# Minibinder design against an Anguilla fatty-acid binding protein

The target is a cytosolic fatty-acid binding protein domain-containing protein from Anguilla.

Target sequence: MAFNGTWEEYEEVNYEEFLRAISLPEDAIQIAKDEKTITDIQQNGDDFVTTIKNPRETISNSFTIGKEADININEGKKMKCSVRMEGGKLICQSEMFTHVREIQGDDMVETVTVGSASFSRKSKKI

Starting binder: RRFRRFRRKMSLEEFEERLEEILDEAVEEFRKNGEEDEKEVMRDFQEQMDDLMLEFFERNGGSFIELVVFAWRVALSYYDEFEFLMN

Structure prediction before any mutation:
Amino acid sequence: MAFNGTWEEYEEVNYEEFLRAISLPEDAIQIAKDEKTITDIQQNGDDFVTTIKNPRETISNSFTIGKEADININEGKKMKCSVRMEGGKLICQSEMFTHVREIQGDDMVETVTVGSASFSRKSKKI
Amino acid sequence: RRFRRFRRKMSLEEFEERLEEILDEAVEEFRKNGEEDEKEVMRDFQEQMDDLMLEFFERNGGSFIELVVFAWRVALSYYDEFEFLMN
Repeated sequence: MAFNGTWEEYEEVNYEEFLRAISLPEDAIQIAKDEKTITDIQQNGDDFVTTIKNPRETISNSFTIGKEADININEGKKMKCSVRMEGGKLICQSEMFTHVREIQGDDMVETVTVGSASFSRKSKKI
Repeated sequence: RRFRRFRRKMSLEEFEERLEEILDEAVEEFRKNGEEDEKEVMRDFQEQMDDLMLEFFERNGGSFIELVVFAWRVALSYYDEFEFLMN
């Protein structure tokens, strides 16, 4: 149940470099880097429901450790990810990216990797 | 006041249609102008791609990382196709 709670993003590490590494135009990077999220996680055993919110919209996903999940992307479009827990790390892996969530002290730290590029998002429970 | 502060989202279907239009225009321009204007064709293609990516992020935002990565991968395939066709 370590992931349960409402988590407010307060820091992104290397996000601009990550976006440049994947070739986003500078104007788009400026929009993307300024948006902060709130993530609600409901964990019940191996079952998770995440709800990610920002000023534009809310996206919810359900997944289970050890099972493949369909992750919502945009207006009904979904992408397949495998989900596992390794050493306290919640790992969601698709053919395009790896998204790792971990509790570090009082923070939730998310790391997203695409090829050799990565960034981290730090959130605190509110 | 109940105005949405952001323009309506761009669906991935619309995004892909726009990418295809940009590629088709660039290829046609290259065929008409050939090697004499290759730098201008490449510049125009890049500018249109940049403008579309900016519009996409203005309409959809960048905080849903799955969408960001997916949109980038789609756009990258069009960059790759353009480079292939110019060789």

All structures and outcomes here are computed predictions, not experimental measurements.

## Helix 2 and the N-terminal loop

Step 1 makes the replacement F57K in the starting binder, our first reference, and is predicted to be very harmful. The binder's F57, on helix 2, rests against the target's L24 and A28, whereas the lysine variant has no reliable pose. This nonpolar patch probably offers nothing to offset burying a charge. The reference stays.

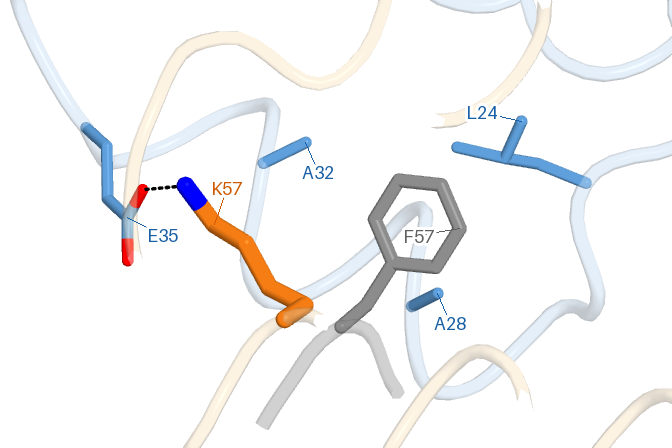
F57K beside target L24, A28, A32 and E35, with the old side chain gray, the new one orange and target residues blue. These views use one predicted model apiece and draw its polar contacts as dashes; some don't hold up in repeat predictions, and the text doesn't count them.

Step 2, F6G, leaves the prediction essentially level and is not adopted. Neither phenylalanine nor glycine at this N-terminal loop position holds a steady contact with the target.

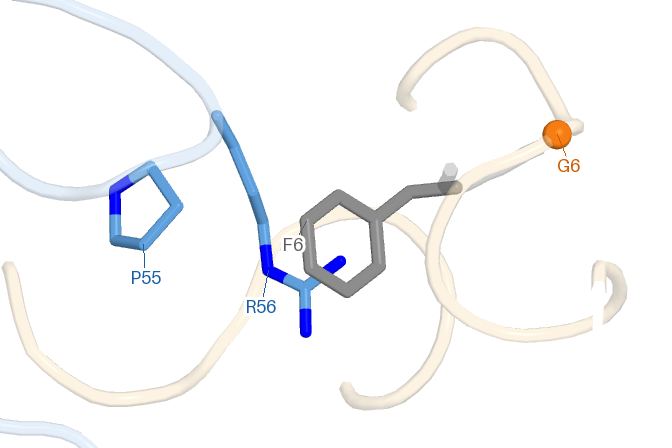
F6G with target P55 and R56.

In step 3, D50Y/N60D comes out far behind in the prediction. On helix 2, the reference's D50 lies against target P25, and its N60 grazes target R56 and N74. The model cannot place the variant with confidence, so either the bulky ring or the added charge could be responsible. Both are dropped.

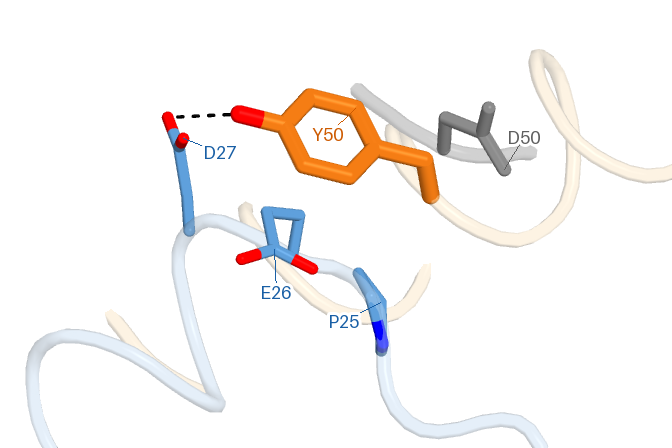
D50Y with target P25, E26 and D27.

With M10S/S11T in step 4, the binder is less likely to bind, by the model, and the pair is discarded. Both sit in the N-terminal loop, where M10 has no steady partner and S11 only brushes target N74. The variant's pose is uncertain, and such sparse contacts do not explain the loss.

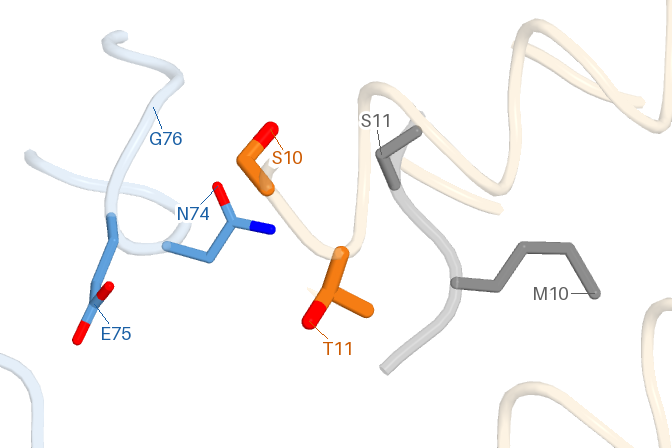
M10S/S11T with target N74, E75 and G76.

## Helix 3 and the loops at the interface

Step 5, L67N/W72A, is predicted to be helpful and becomes the reference. Both positions are on helix 3. L67 simply packs against target N74, while asparagine keeps that contact and adds a hydrogen bond, a natural match between two amides. W72 touches target I22 and L24 and hydrogen-bonds to the I22 backbone; alanine retains only the packing on I22. Binder V69 also gains contact with target F18. Better polar pairing or relief from bulk may explain the gain, but neither replacement is tested alone.

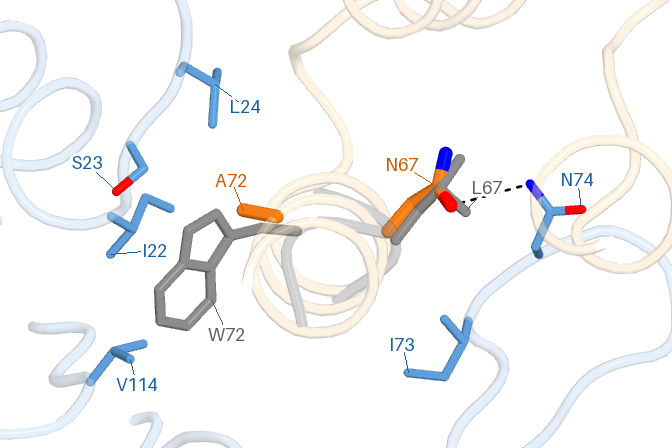
L67N/W72A with target I22, S23, L24, I73, N74 and V114.

The modelled interface deteriorates sharply with F64E/I65S in step 6, and the reference stands. F64, in the loop before helix 3, contacts target I52 and I59, of which glutamate keeps only I52. I65, on helix 3, nestles among target Y15, V112 and F119, while serine merely skims Y15, F119 and R121. Binder V69 also loses target V114. Lost hydrophobic packing at 65 and a charge among nonpolar residues at 64 are both plausible causes.

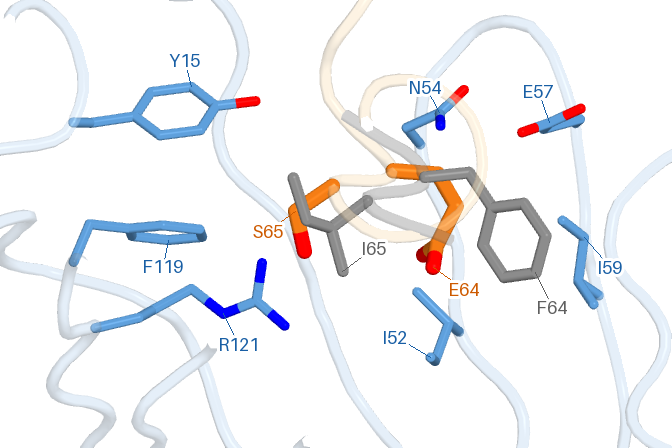
F64E/I65S with target Y15, I52, N54, E57, I59, F119 and R121.

Step 7 tries S11T alone, which is predicted to be harmless but is not kept. Threonine brushes target N74, as serine does, and also E75. This points toward M10S or the combination as the trouble in step 4, although the reference has since changed.

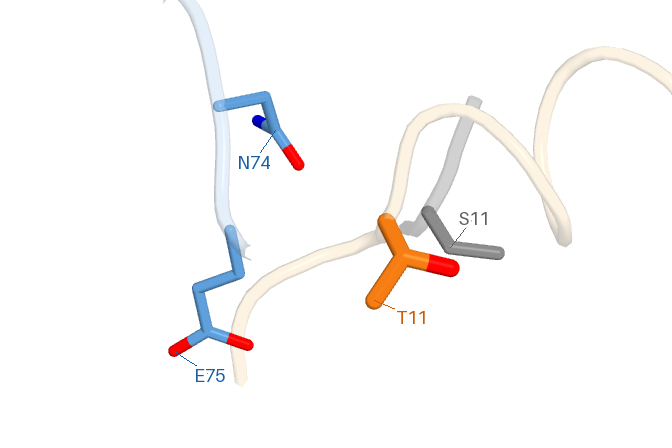
S11T with target N74 and E75.

In step 8, D50E/S63D comes out behind in the prediction and is set aside. Glutamate at 50 preserves the contact with target P25. The binder's loop residue S63 hydrogen-bonds to target E35 and N54. Aspartate keeps the N54 bond, makes a backbone bond with E35 and touches T37, but it brings a negative charge close to that of E35. Repulsion is a reasonable explanation, though the pair does not isolate it.

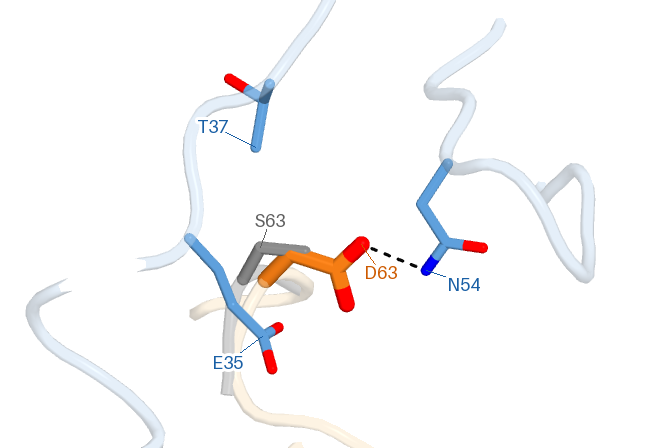
S63D with target E35, T37 and N54.

F6G/F64N, step 9, makes no appreciable difference to the prediction, so the reference stays. Binder F6 lies against target P55 and R56 in the current reference, and glycine gives this up. At 64, asparagine trades packing on target I52 and I59 for contact with E57 and hydrogen bonds to E57 and the I73 backbone. Those polar contacts may compensate for the missing ring.

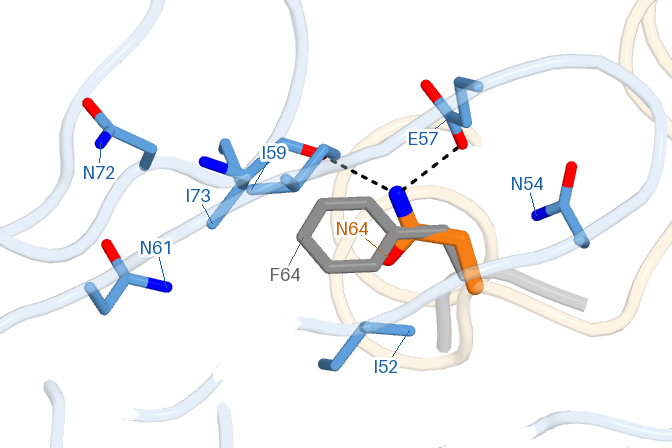
F64N with target I52, N54, E57, I59, N61, N72 and I73.

Step 10, N60T/F70G, is predicted to be harmful and is not carried forward. Threonine at 60 stays peripheral, grazing target R56, E57 and N74. F70, on helix 3, spans target I73, K77, M79 and M96, whereas glycine scarcely reaches M96. New contacts from binder M10 to target N74 and from binder S11 to target E75 do not make up the difference. Removing the ring seems the likelier cause, and glycine also tends to weaken helices, but N60T cannot be excluded.

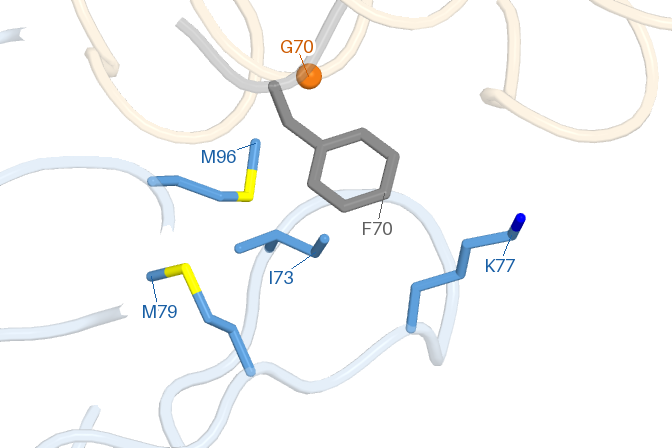
F70G with target I73, K77, M79 and M96.

After V69F in step 11, the binder is much less likely to bind, by the model, and valine stays. On helix 3, it fits against target F18, F97 and V114. Phenylalanine keeps the last two but exchanges F18 for I22 and M96. Binder E66 loses its hydrogen bond to target H99, and binder F70 loses target M79, despite new packing by binder S11 and L54. The ring is probably too large for this spot and displaces its neighbours.

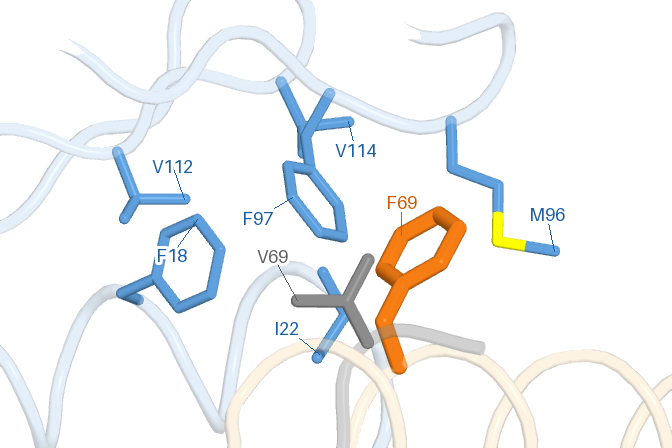
V69F with target F18, I22, M96, F97, V112 and V114.

## Helix 2 and its neighbouring loops

The modelled interface improves greatly with F57I in step 12, which becomes the reference. Isoleucine keeps phenylalanine's contacts with target L24, A28 and A32 and adds I31. Binder L54 gains target A28, while binder S63 stops packing on target E35. Taken with step 1, this suggests the patch needs a nonpolar side chain, and that a compact, branched one fits the target's helix better than a flat ring.

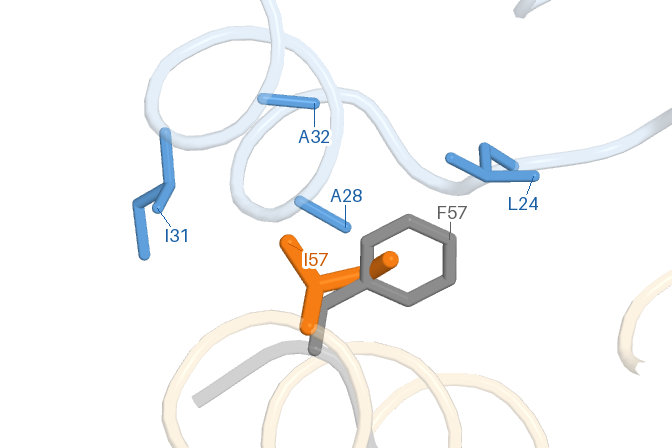
F57I with target L24, A28, I31 and A32.

Step 13, F56V, comes out about even in the prediction and is not kept. The binder's F56, on helix 2, only grazes target N74, and valine has no steady contact. Binder N67 shifts its hydrogen bond from target N74 to the I73 backbone, and binder E66 loses contact with I73, at no evident net cost.

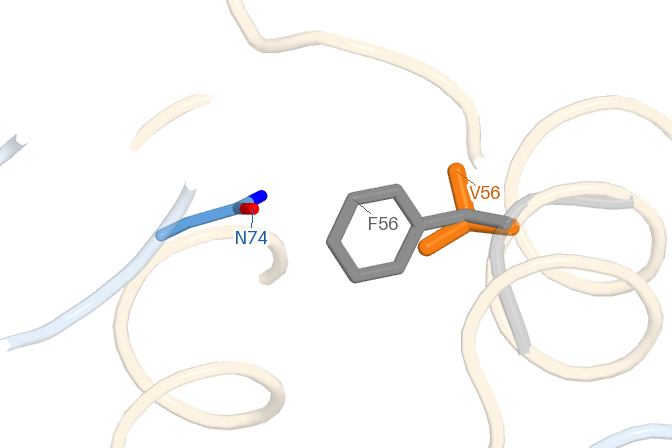
F56V with target N74.

D50N in step 14 is predicted to be harmless, and the reference is unchanged. Asparagine rests on target P25 just as aspartate does, so the charge appears dispensable. Binder S63 loses a backbone hydrogen bond to target R121 without apparent penalty.

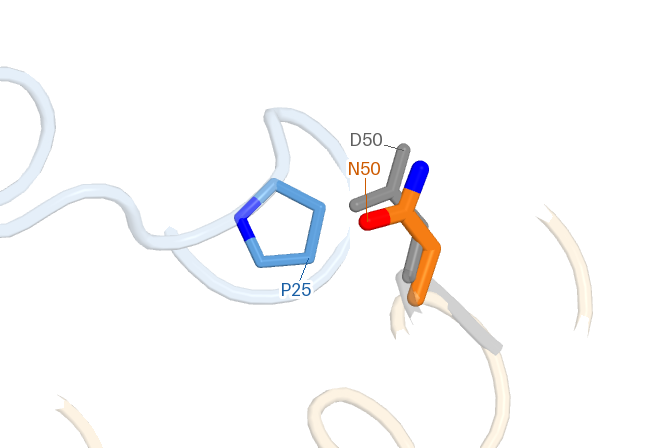
D50N with target P25.

Step 15, G62A, comes out ahead in the prediction and becomes the reference. In the loop between helices 2 and 3, glycine makes backbone hydrogen bonds with target Y15 and E35. Alanine keeps the E35 bond, loses Y15 and packs against A32. Binder S63 gains packing and a hydrogen bond with target T37, and binder L12 gains a backbone bond with target N74. Meanwhile, binder I57 loses target A32, and binder F64 loses target N54 and E57. The methyl group may fill a small gap and steady the loop.

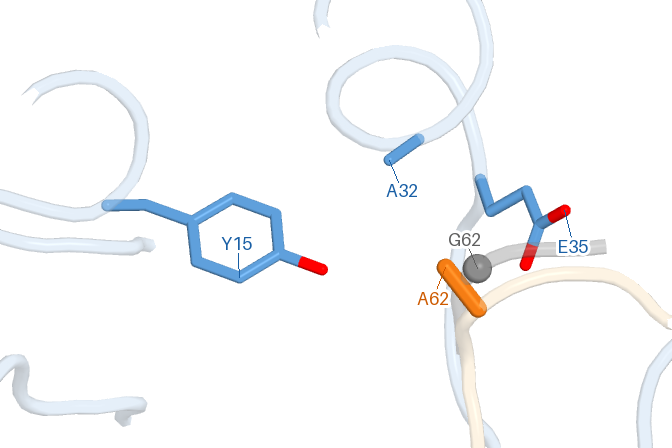
G62A with target Y15, A32 and E35.

The prediction hardly moves for F3L in step 16, which is not adopted. Neither side chain at this N-terminal position engages the target steadily.

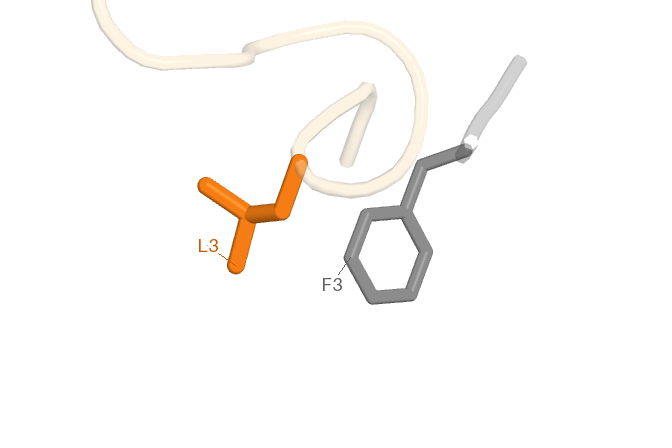
F3L, with the old binder laid onto the new pose and no target residue near enough to draw.

In step 17, F64N alone leaves the binder about as likely to bind, by the model, so phenylalanine stays. Its ring contacts target I52, I59, N72 and I73. Asparagine keeps I59, makes a backbone hydrogen bond with target E57 and bonds to the I73 backbone. As in step 9, polar contacts seem able to substitute for packing here.

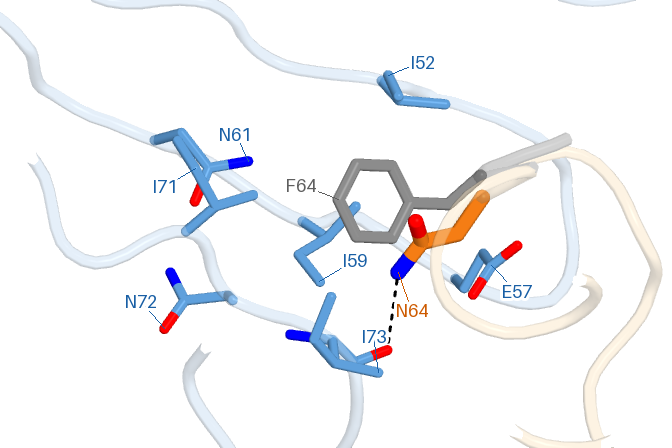
F64N with target I52, E57, I59, N61, I71, N72 and I73.

## What the target asks of a binder

The best design is the reference from step 15, carrying F57I/G62A/L67N/W72A. It comes out far ahead of the start in the prediction, with a confidently modelled interface.

Final binder: RRFRRFRRKMSLEEFEERLEEILDEAVEEFRKNGEEDEKEVMRDFQEQMDDLMLEFIERNGASFIENVVFAARVALSYYDEFEFLMN

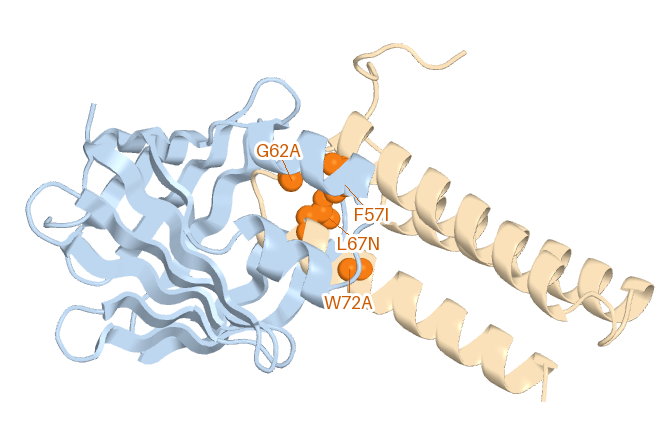
The final complex, with the target pale blue, the binder pale orange and side chains that differ from the start as orange spheres.

The predictions favor hydrophobic side chains of the right size. The clearest cases are isoleucine at binder position 57, against target L24, A28 and I31, and valine at 69, against target F18 and V114. They also support keeping binder I65 against target F18, V112 and F119, and binder F70 against target I73, K77, M79 and M96, although that evidence comes from paired replacements.

Around this core, the model favors alanine at binder position 62 and a neutral hydrogen-bonding residue at 63, facing target E35, T37 and N54. Asparagine at 67, bonded to target N74, and alanine at 72 are favored as a pair. Position 64 accepts phenylalanine or asparagine, and positions 3, 6, 11, 50 and 56 each tolerate a replacement.

The predictions argue most directly against lysine at 57 and phenylalanine at 69. Less certainly, they discourage acidic residues at 63 or 64, stripping the hydrophobic side chains from 65 or 70, and the pairs D50Y/N60D and M10S/S11T.